# Tuning a nanobody against acylphosphatase

The target was an acylphosphatase from Planctomycetota.

Target sequence: MTPTNAELIFHGRVQGVGFRATARDHARGVGLRGWVRNEADGTVRLVAQGPSEAVDCLRGLLESSFGAKITLVEQQTAFPVEEFSGFRILRG

Starting nanobody, numbered sequentially along the chain: EVQLVESGGGVVQPGGSLRLSCVASRISVSLIATAWYRQTPGNQRDWLATILISGATAYADSVKGRFTVSRDNAKNTVYLQMNSLRPEDTALYYCRDFVRQYWGQGTLVTVSS

Here is the predicted structure of the unmutated complex.
């Protein structure tokens, strides 16, 4: 397995619906480190550190949990600049 | 030592179905996230599906809608139900603890006319 840093940006009705807490719980369940944060533009930003299949699993879990509330997911590989310990919610 | 052992592979025609089993020893399947992978010769192992401790499931796009992962705690077994099988599903199939990375011998699935 190849470690990766991934950045995901979730668009839609994703703030105020329990998204960050669900993301944290799923990310911990699949063994990812990183964080999730509400953004001022109404999106949710998620940074995940770990195997790429764990990131794919996390995305699938969130898409299943929130369905049509998610209208677009942007995903890119981020270069790691720090090692995270655990997965947490950041205040935006 | 913890082991997850795959079985249930075989030869099926395109459009057919198979159910693979993943039997755990020395750990309860209710305490781990269990994942299915497959591998063809000369390629990396591809993630297919995961069932979390909570029972939540996720699938790779290539198998979504055709494969279903489930868990039977009483039999200490995780299943992969594979429907609408295609020749490209021919592979060696593995289960494992999603977080720990031990590989067994796998179970072979061949889909051919």
């Amino acid at each position: 397995m190849t470690p990766t840093n991934a950045e995901l940006i979730f668009h839609g009705r994703v703030q105020g619906v329990g998204f960050r807490a669900t993301a944290r719980d799923h990310a911990r369940g699949v063994g990812l480190r990183g964080w999730v944060r509400n953004e001022a533009d109404g999106t949710v930003r998620l940074v995940a550190q770990g195997p790429s299949e764990a990131v794919d699993c996390l995305r699938g879990l969130l898409e299943s949990s929130f369905g049509a509330k998610i209208t677009l997911v942007e995903q890119q590989t981020a270069f790691p600049v720090e090692e995270f310990s655990g997965f947490r919610i950041l205040r935006g | 030592e913890v082991q997850l052992v795959e079985s249930g592979g075989g030869v099926v025609q395109p459009g057919g179905s198979l159910r693979l089993s993943c039997v755990a020893s020395r750990i309860s399947v209710s305490l781990i996230a269990t994942a299915w992978y497959r591998q063809t010769p000369g390629n990396q192992r591809d993630w297919l599906a995961t069932i979390l401790i909570s029972g939540a499931t996720a699938y790779a796009d290539s198998v979504k809608g055709r494969f279903t992962v489930s868990r039977d705690n009483a039999k200490n077994t995780v299943y992969l139900q594979m429907n609408s099988l295609r020749p490209e599903d021919t592979a060696l199939y593995y289960c494992r603890d999603f977080v720990r990375q031990y590989w067994g011998q796998g179970t072979l699935v061949t889909v051919s006319s």

All structures and binding effects described here were computed, and none was measured in an experiment.

## 1. Position 99

Versus the starting nanobody, the design with leucine in place of Val99 was predicted to be the stronger binder. Position 99 sits in the binder's CDR3 loop, where valine had only grazed the target's Val30. Leucine reaches one carbon farther and settled against that residue, probably burying more nonpolar surface. This became the best design so far.

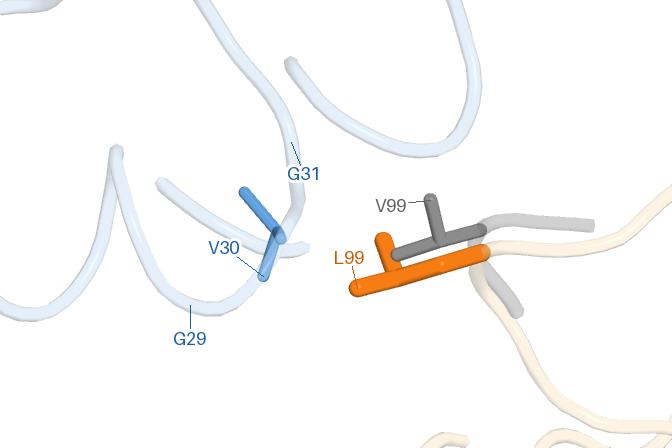
Leucine (orange) in place of Val99 (gray), with the target's Gly29, Val30 and Gly31 in blue. These views use one predicted model apiece and draw its polar contacts as dashes; some don't hold up in repeat predictions, and the text doesn't count them.

## 2. Positions 57 and 99

In silico, aspartate in place of Thr57 together with glutamate in place of Leu99 lowered affinity sharply. The binder could no longer be placed reliably on the target. Thr57, in CDR2, had brushed the target's Leu61, while Leu99 had rested against its Val30. Both changes put a negative charge beside a hydrophobic side chain, a plausible cost, though their shares could not be separated. Neither was kept.

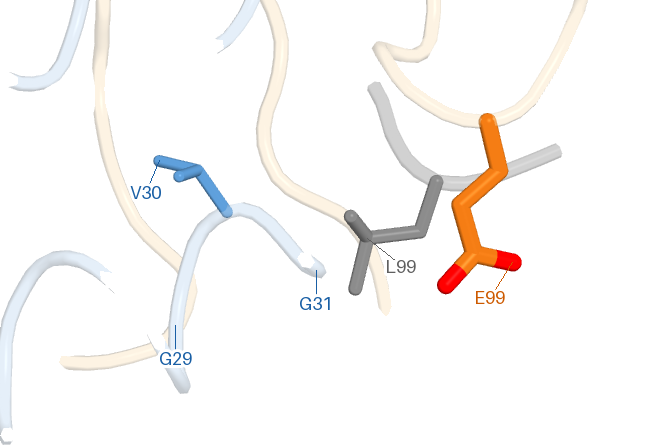
Glutamate in place of Leu99, beside the target's Gly29, Val30 and Gly31.

## 3. Position 58

The bottom line on tyrosine in place of Ala58 was far poorer predicted binding. This CDR2 alanine had nestled against Cys57, Gly60 and Leu61 on a target helix. With tyrosine, no dependable binding arrangement emerged, suggesting that a space suited to a methyl group could not take an aromatic ring. Alanine stayed.

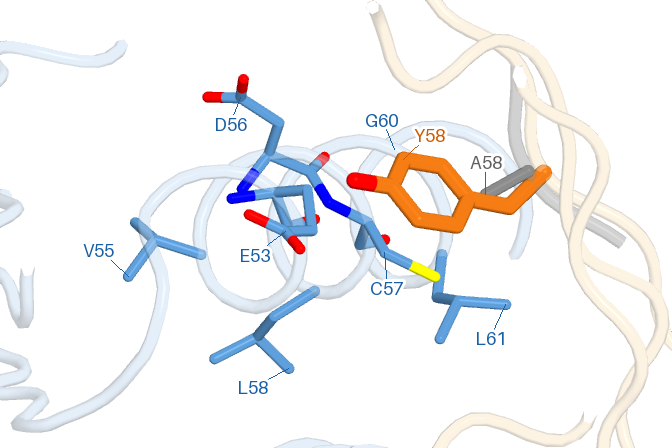
Tyrosine in place of Ala58, overlaid on the earlier pose near the target's Cys57, Gly60 and Leu61.

## 4. Position 98

Tyrosine in place of Phe98 in the binder was expected to lower affinity greatly. From CDR3, phenylalanine had lain against the target's Val30, Glu53, Ala54 and Cys57. Tyrosine adds just a hydroxyl, yet the complex became uncertain. That snug, largely nonpolar site may have offered the hydroxyl neither room nor a well-placed hydrogen-bond partner. Phe98 was retained.

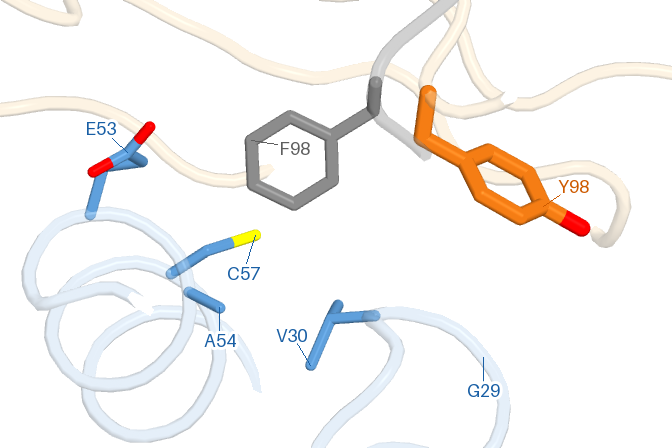
Tyrosine in place of Phe98, overlaid on the earlier pose among the target's Val30, Glu53, Ala54 and Cys57.

## 5. Positions 52 and 98

The design with tyrosine in place of Leu52 and proline in place of Phe98 honestly looked like a big step backward in the predictions. It yielded no trustworthy complex and was dropped. Leu52, in CDR2, had leaned on the target's Leu61, where tyrosine may have been too bulky. Proline removed the ring that spanned the target's Val30 and Cys57, and may also have bent CDR3. Either change could have been responsible.

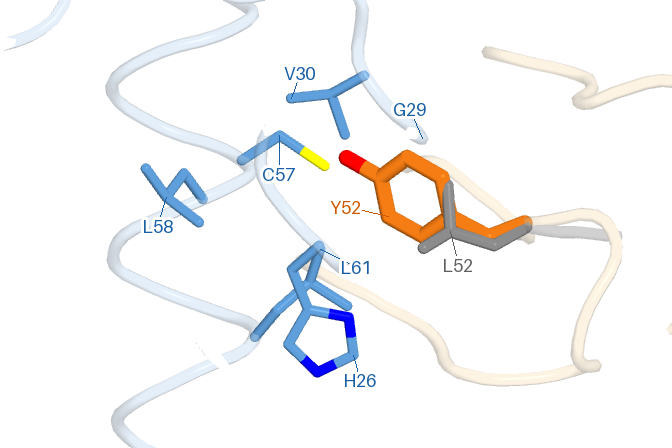
Tyrosine in place of Leu52, overlaid on the earlier pose near the target's His26, Val30 and Leu61.

## 6. Positions 58 and 99

Valine in place of Ala58, with valine in place of Leu99, likely disfavored complex formation, and by a wide computed margin. The binder's position became unreliable. Val99 had already been compatible with a defined interface in the starting nanobody, so suspicion fell mainly on Val58, whose branched side chain could have crowded the target helix at Cys57, Gly60 and Leu61. Both changes were discarded.

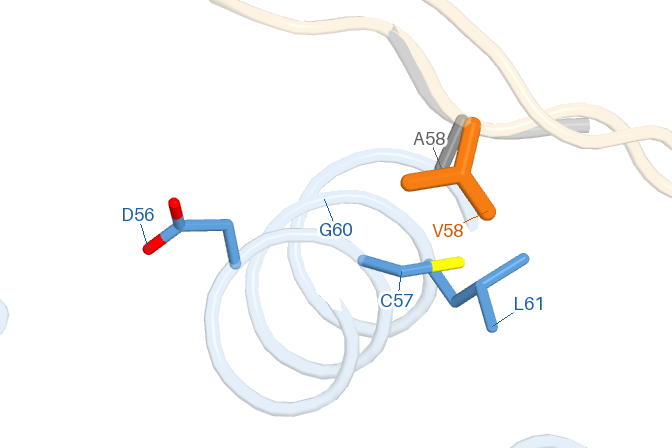
Valine in place of Ala58, overlaid on the earlier pose by the target's Asp56, Cys57, Gly60 and Leu61.

## 7. Positions 52 and 99

Versus the best design so far, the one with lysine in place of Leu52 and tyrosine in place of Leu99 was predicted to be much the weaker binder. The leucines had met the target's Leu61 and Val30, respectively, and without them no clear binding mode appeared. A charge by one hydrophobic residue or a large ring by the other could have accounted for this. Both leucines stayed.

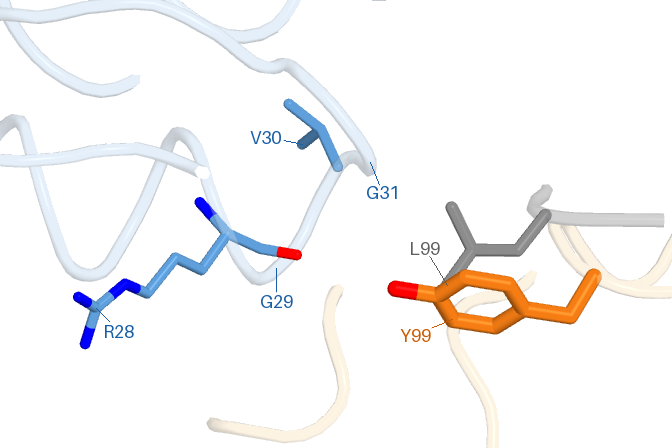
Tyrosine in place of Leu99, overlaid on the earlier pose near the target's Gly29, Val30 and Gly31.

## 8. Positions 54 and 57

In silico, aspartate in place of Ser54 and isoleucine in place of Thr57, both in CDR2, raised affinity. Ser54 had made no consistent contact, whereas aspartate lightly met the target's His26, a reasonable polar partner. Isoleucine only skimmed the target's Leu61, as threonine had, though its nonpolar character may have suited that neighbor better. The binder's Leu52 also gained contact with the target's Val30. Neither change could be credited alone, and both were carried forward.

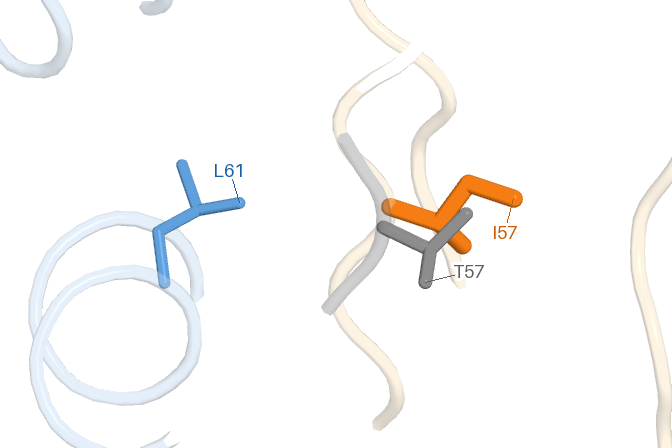
Isoleucine in place of Thr57, next to the target's Leu61.

## 9. Position 99

For isoleucine in place of Leu99, the bottom line was poorer predicted binding. Leucine had pressed against the target's Val30, while isoleucine lay against Gly31 in the adjoining loop. The two side chains are the same size but branch at different points, so shape seemed to matter, and glycine offers little surface in exchange for valine. Leucine was kept.

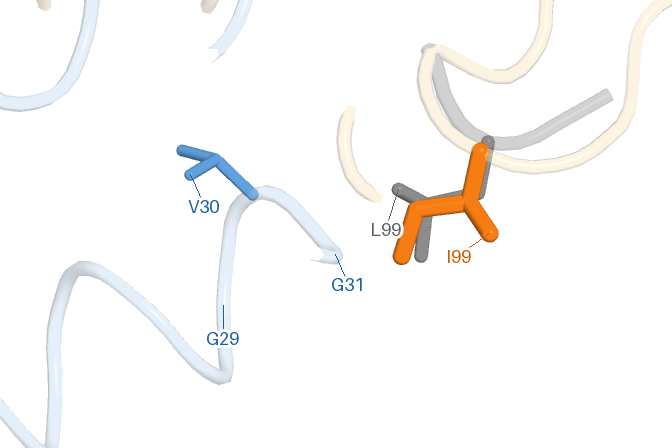
Isoleucine in place of Leu99, with the target's Gly29, Val30 and Gly31.

## 10. Positions 56 and 96

Proline in place of Ala56 and histidine in place of Arg96 were expected to lower affinity severely. Ala56 in CDR2 had made only glancing contact with the target's His26 and Leu61, as had Arg96 in CDR3 with its Met1 and Glu53. Such light contacts did not explain why the new design lacked a convincing fit. Proline may have distorted CDR2, or histidine may have sat badly at the base of CDR3. The pair was dropped.

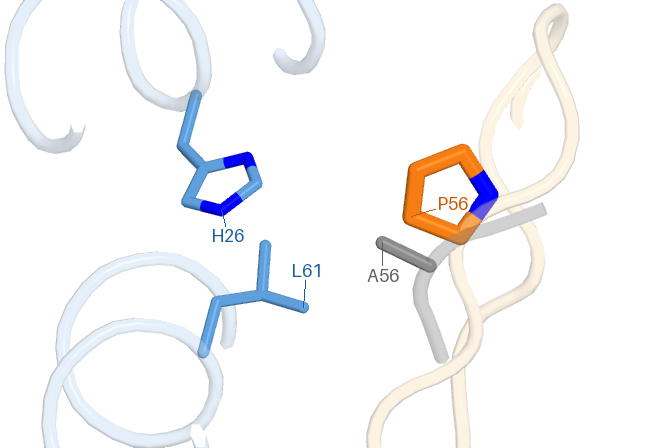
Proline in place of Ala56, near the target's His26 and Leu61.

## 11. Positions 50 and 58

With tyrosine in place of Thr50 and methionine in place of Ala58, the modelled design frankly looked like a major step backward. Both original CDR2 residues had sat against the target's Cys57, with Ala58 also meeting its Leu61. The larger replacements left the binder's placement unresolved, probably because one or both overfilled the space beside the helix. Neither was adopted.

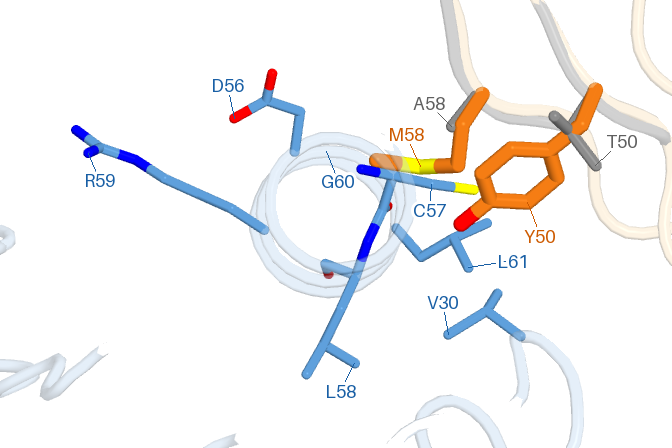
Methionine in place of Ala58 and tyrosine in place of Thr50, overlaid on the earlier pose by the target's Cys57, Gly60 and Leu61.

## 12. Position 52

Valine in place of Leu52 likely favored complex formation, according to the prediction. Leucine had contacted the target's Val30 and Leu61, and valine kept only Leu61, so the contacts did not explain the gain. A shorter hydrophobic side chain may simply have been easier to accommodate. Val52 joined the best design so far.

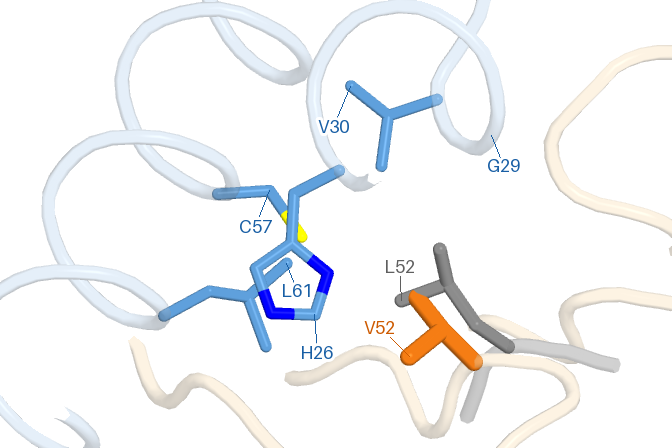
Valine in place of Leu52, with the target's His26, Val30, Cys57 and Leu61.

## 13. Positions 50 and 57

Against the best design so far, serine in place of Thr50 plus tyrosine in place of Ile57 gave a far weaker predicted binder. Serine lacks threonine's methyl group, and its contact with the target's Cys57 was faint where threonine's had been firm. Tyrosine extended past the target's Leu61 to Gly60 and Ser64 but only grazed them. Looser packing at position 50 or extra bulk at 57 may have been the cost, and both changes were set aside.

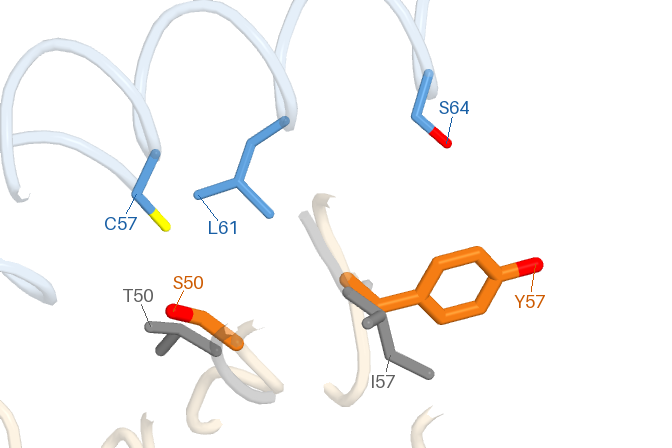
Tyrosine in place of Ile57 and serine in place of Thr50, with the target's Cys57, Leu61 and Ser64.

## 14. Positions 33 and 56

In silico, proline in place of Ala33 with serine in place of Ala56 increased affinity. The contacts offered no explanation: position 33, in CDR1, still brushed the target's Gly29, and position 56 still skimmed its His26 and Leu61. Proline might have steadied the loop, or serine might have suited a partly exposed spot. The two went forward together.

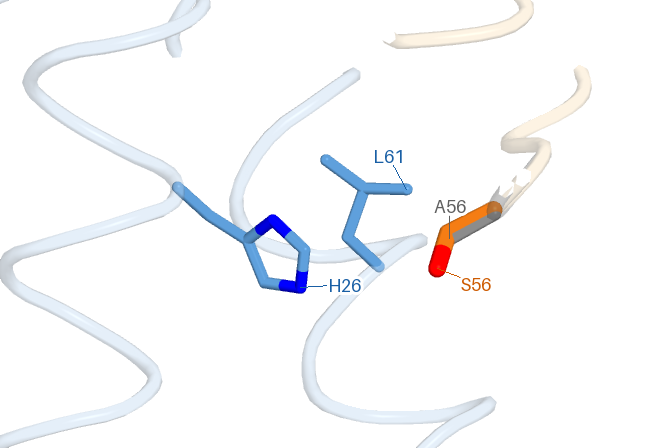
Serine in place of Ala56, beside the target's His26 and Leu61.

## 15. Positions 33 and 54

The verdict on valine in place of Pro33 and tyrosine in place of Asp54 was much poorer predicted binding. Valine kept the light contact with the target's Gly29. Tyrosine lay against the target's His26 and hydrogen-bonded to it, which was more than aspartate had managed. However, the binder's Val52 lost its hold on the target's Leu61, so a local gain may have come at the expense of the wider fit. Pro33 and Asp54 remained.

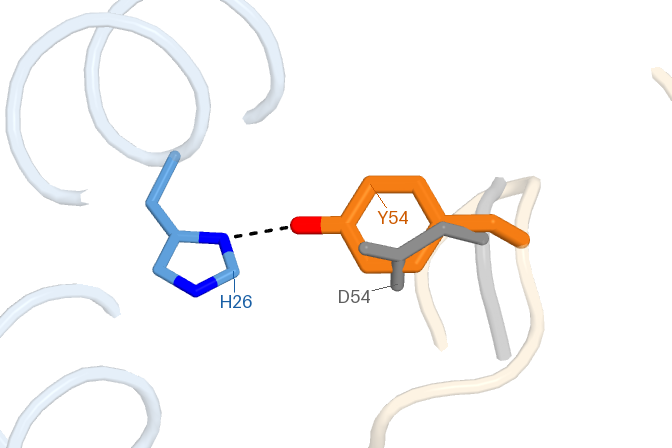
Tyrosine in place of Asp54, next to the target's His26.

## 16. Positions 53 and 101

Valine in place of Ile53 and aspartate in place of Gln101 in the binder were expected to leave affinity about the same. Neither position, in CDR2 and CDR3 respectively, engaged the target consistently before or after, which probably explained the indifference. The best design so far was unchanged.

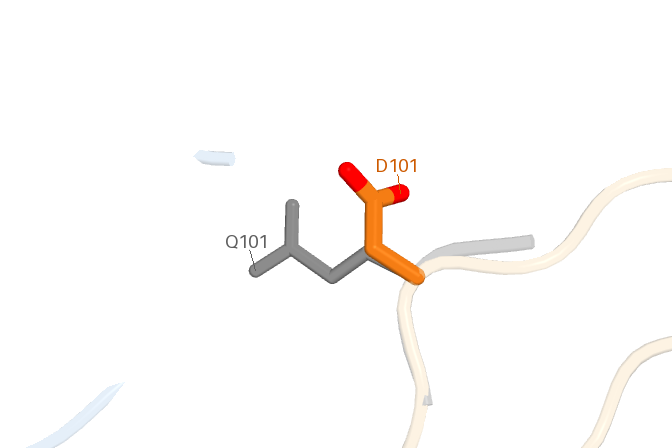
Aspartate in place of Gln101, with no target residue near enough to show.

## 17. Position 96

Honestly, lysine in place of Arg96 looked like a wash in the predictions. Arginine had formed a salt bridge with the target's Glu53 in the starting complex, but by now the contact was marginal. Lysine kept the positive charge without any persistent contact, suggesting that the direct interaction was contributing little. Arginine stayed.

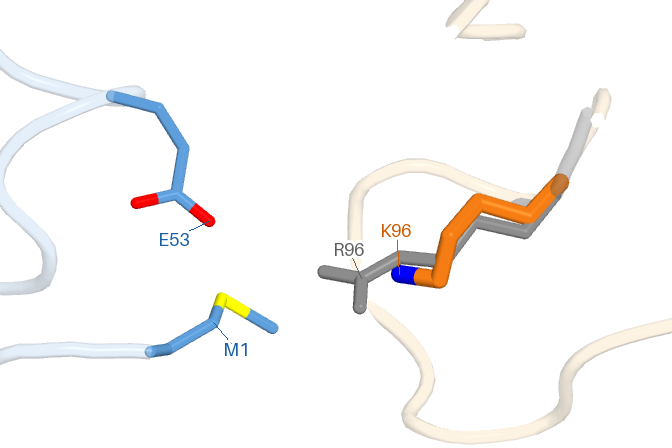
Lysine in place of Arg96, with the target's Met1 and Glu53.

## 18. Position 58

Glycine in place of Ala58 likely disfavored formation of the modelled complex. Alanine had fitted closely against the target's Cys57, Gly60 and Leu61, whereas glycine kept only faint contact with Cys57 and Leu61. Removing the methyl group probably left a gap, although the penalty was milder than in designs with larger residues here. Ala58 was retained.

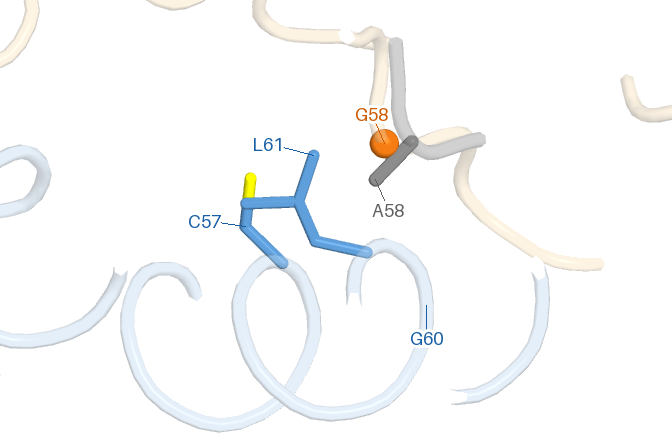
Glycine in place of Ala58, facing the target's Cys57, Gly60 and Leu61.

## The resulting nanobody

Design 14 was the best overall and was predicted to bind far better than the starting nanobody. It differed from the start in carrying Pro33, Val52, Asp54, Ser56, Ile57 and Leu99, and its interface was modelled with confidence.

Final sequence: EVQLVESGGGVVQPGGSLRLSCVASRISVSLIPTAWYRQTPGNQRDWLATIVIDGSIAYADSVKGRFTVSRDNAKNTVYLQMNSLRPEDTALYYCRDFLRQYWGQGTLVTVSS

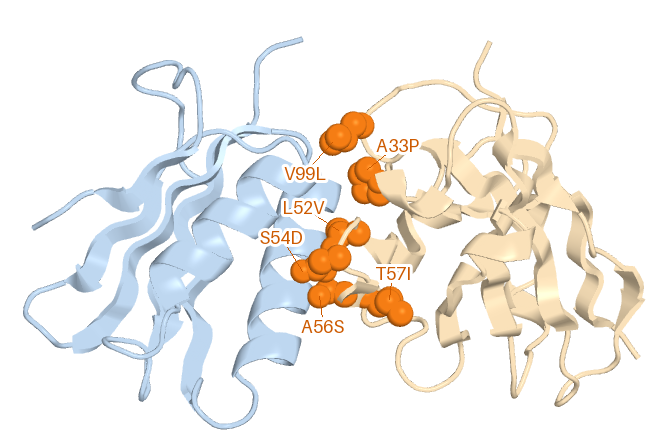
The whole final complex, with the target in pale blue, the binder in pale orange and the side chains that differ from the start as orange spheres.

## What this target wants from a binder

The predictions favored a close, mostly hydrophobic fit to the target's helical surface around Val30, Cys57 and Leu61. In the binder's CDR3, that meant phenylalanine at 98, spanning the target's Val30, Glu53, Ala54 and Cys57, and leucine at 99 to reach its Val30. In CDR2 they favored compact side chains: threonine at 50 against the target's Cys57, valine at 52 against its Leu61, and alanine at 58, where a methyl group seemed to be just enough.

The framework supplied the rest, with Tyr37 hydrogen-bonding to the target's Glu53 and Trp47 covering its Glu53, Asp56 and Cys57, though neither framework residue was varied. At the binder's rim, Asp54 with Ile57 and Pro33 with Ser56 were favored as pairs.

The predictions argued against enlarging or removing the side chain at 58, adding a hydroxyl at 98 and shifting the branch point at 99. Designs with a charge at 52 or 99, or a tyrosine anywhere it was tried in CDR2, also fared badly, although most of that evidence came from paired changes. On this surface, predicted binding favored side chains that fitted the available space over larger ones that reached for extra contacts.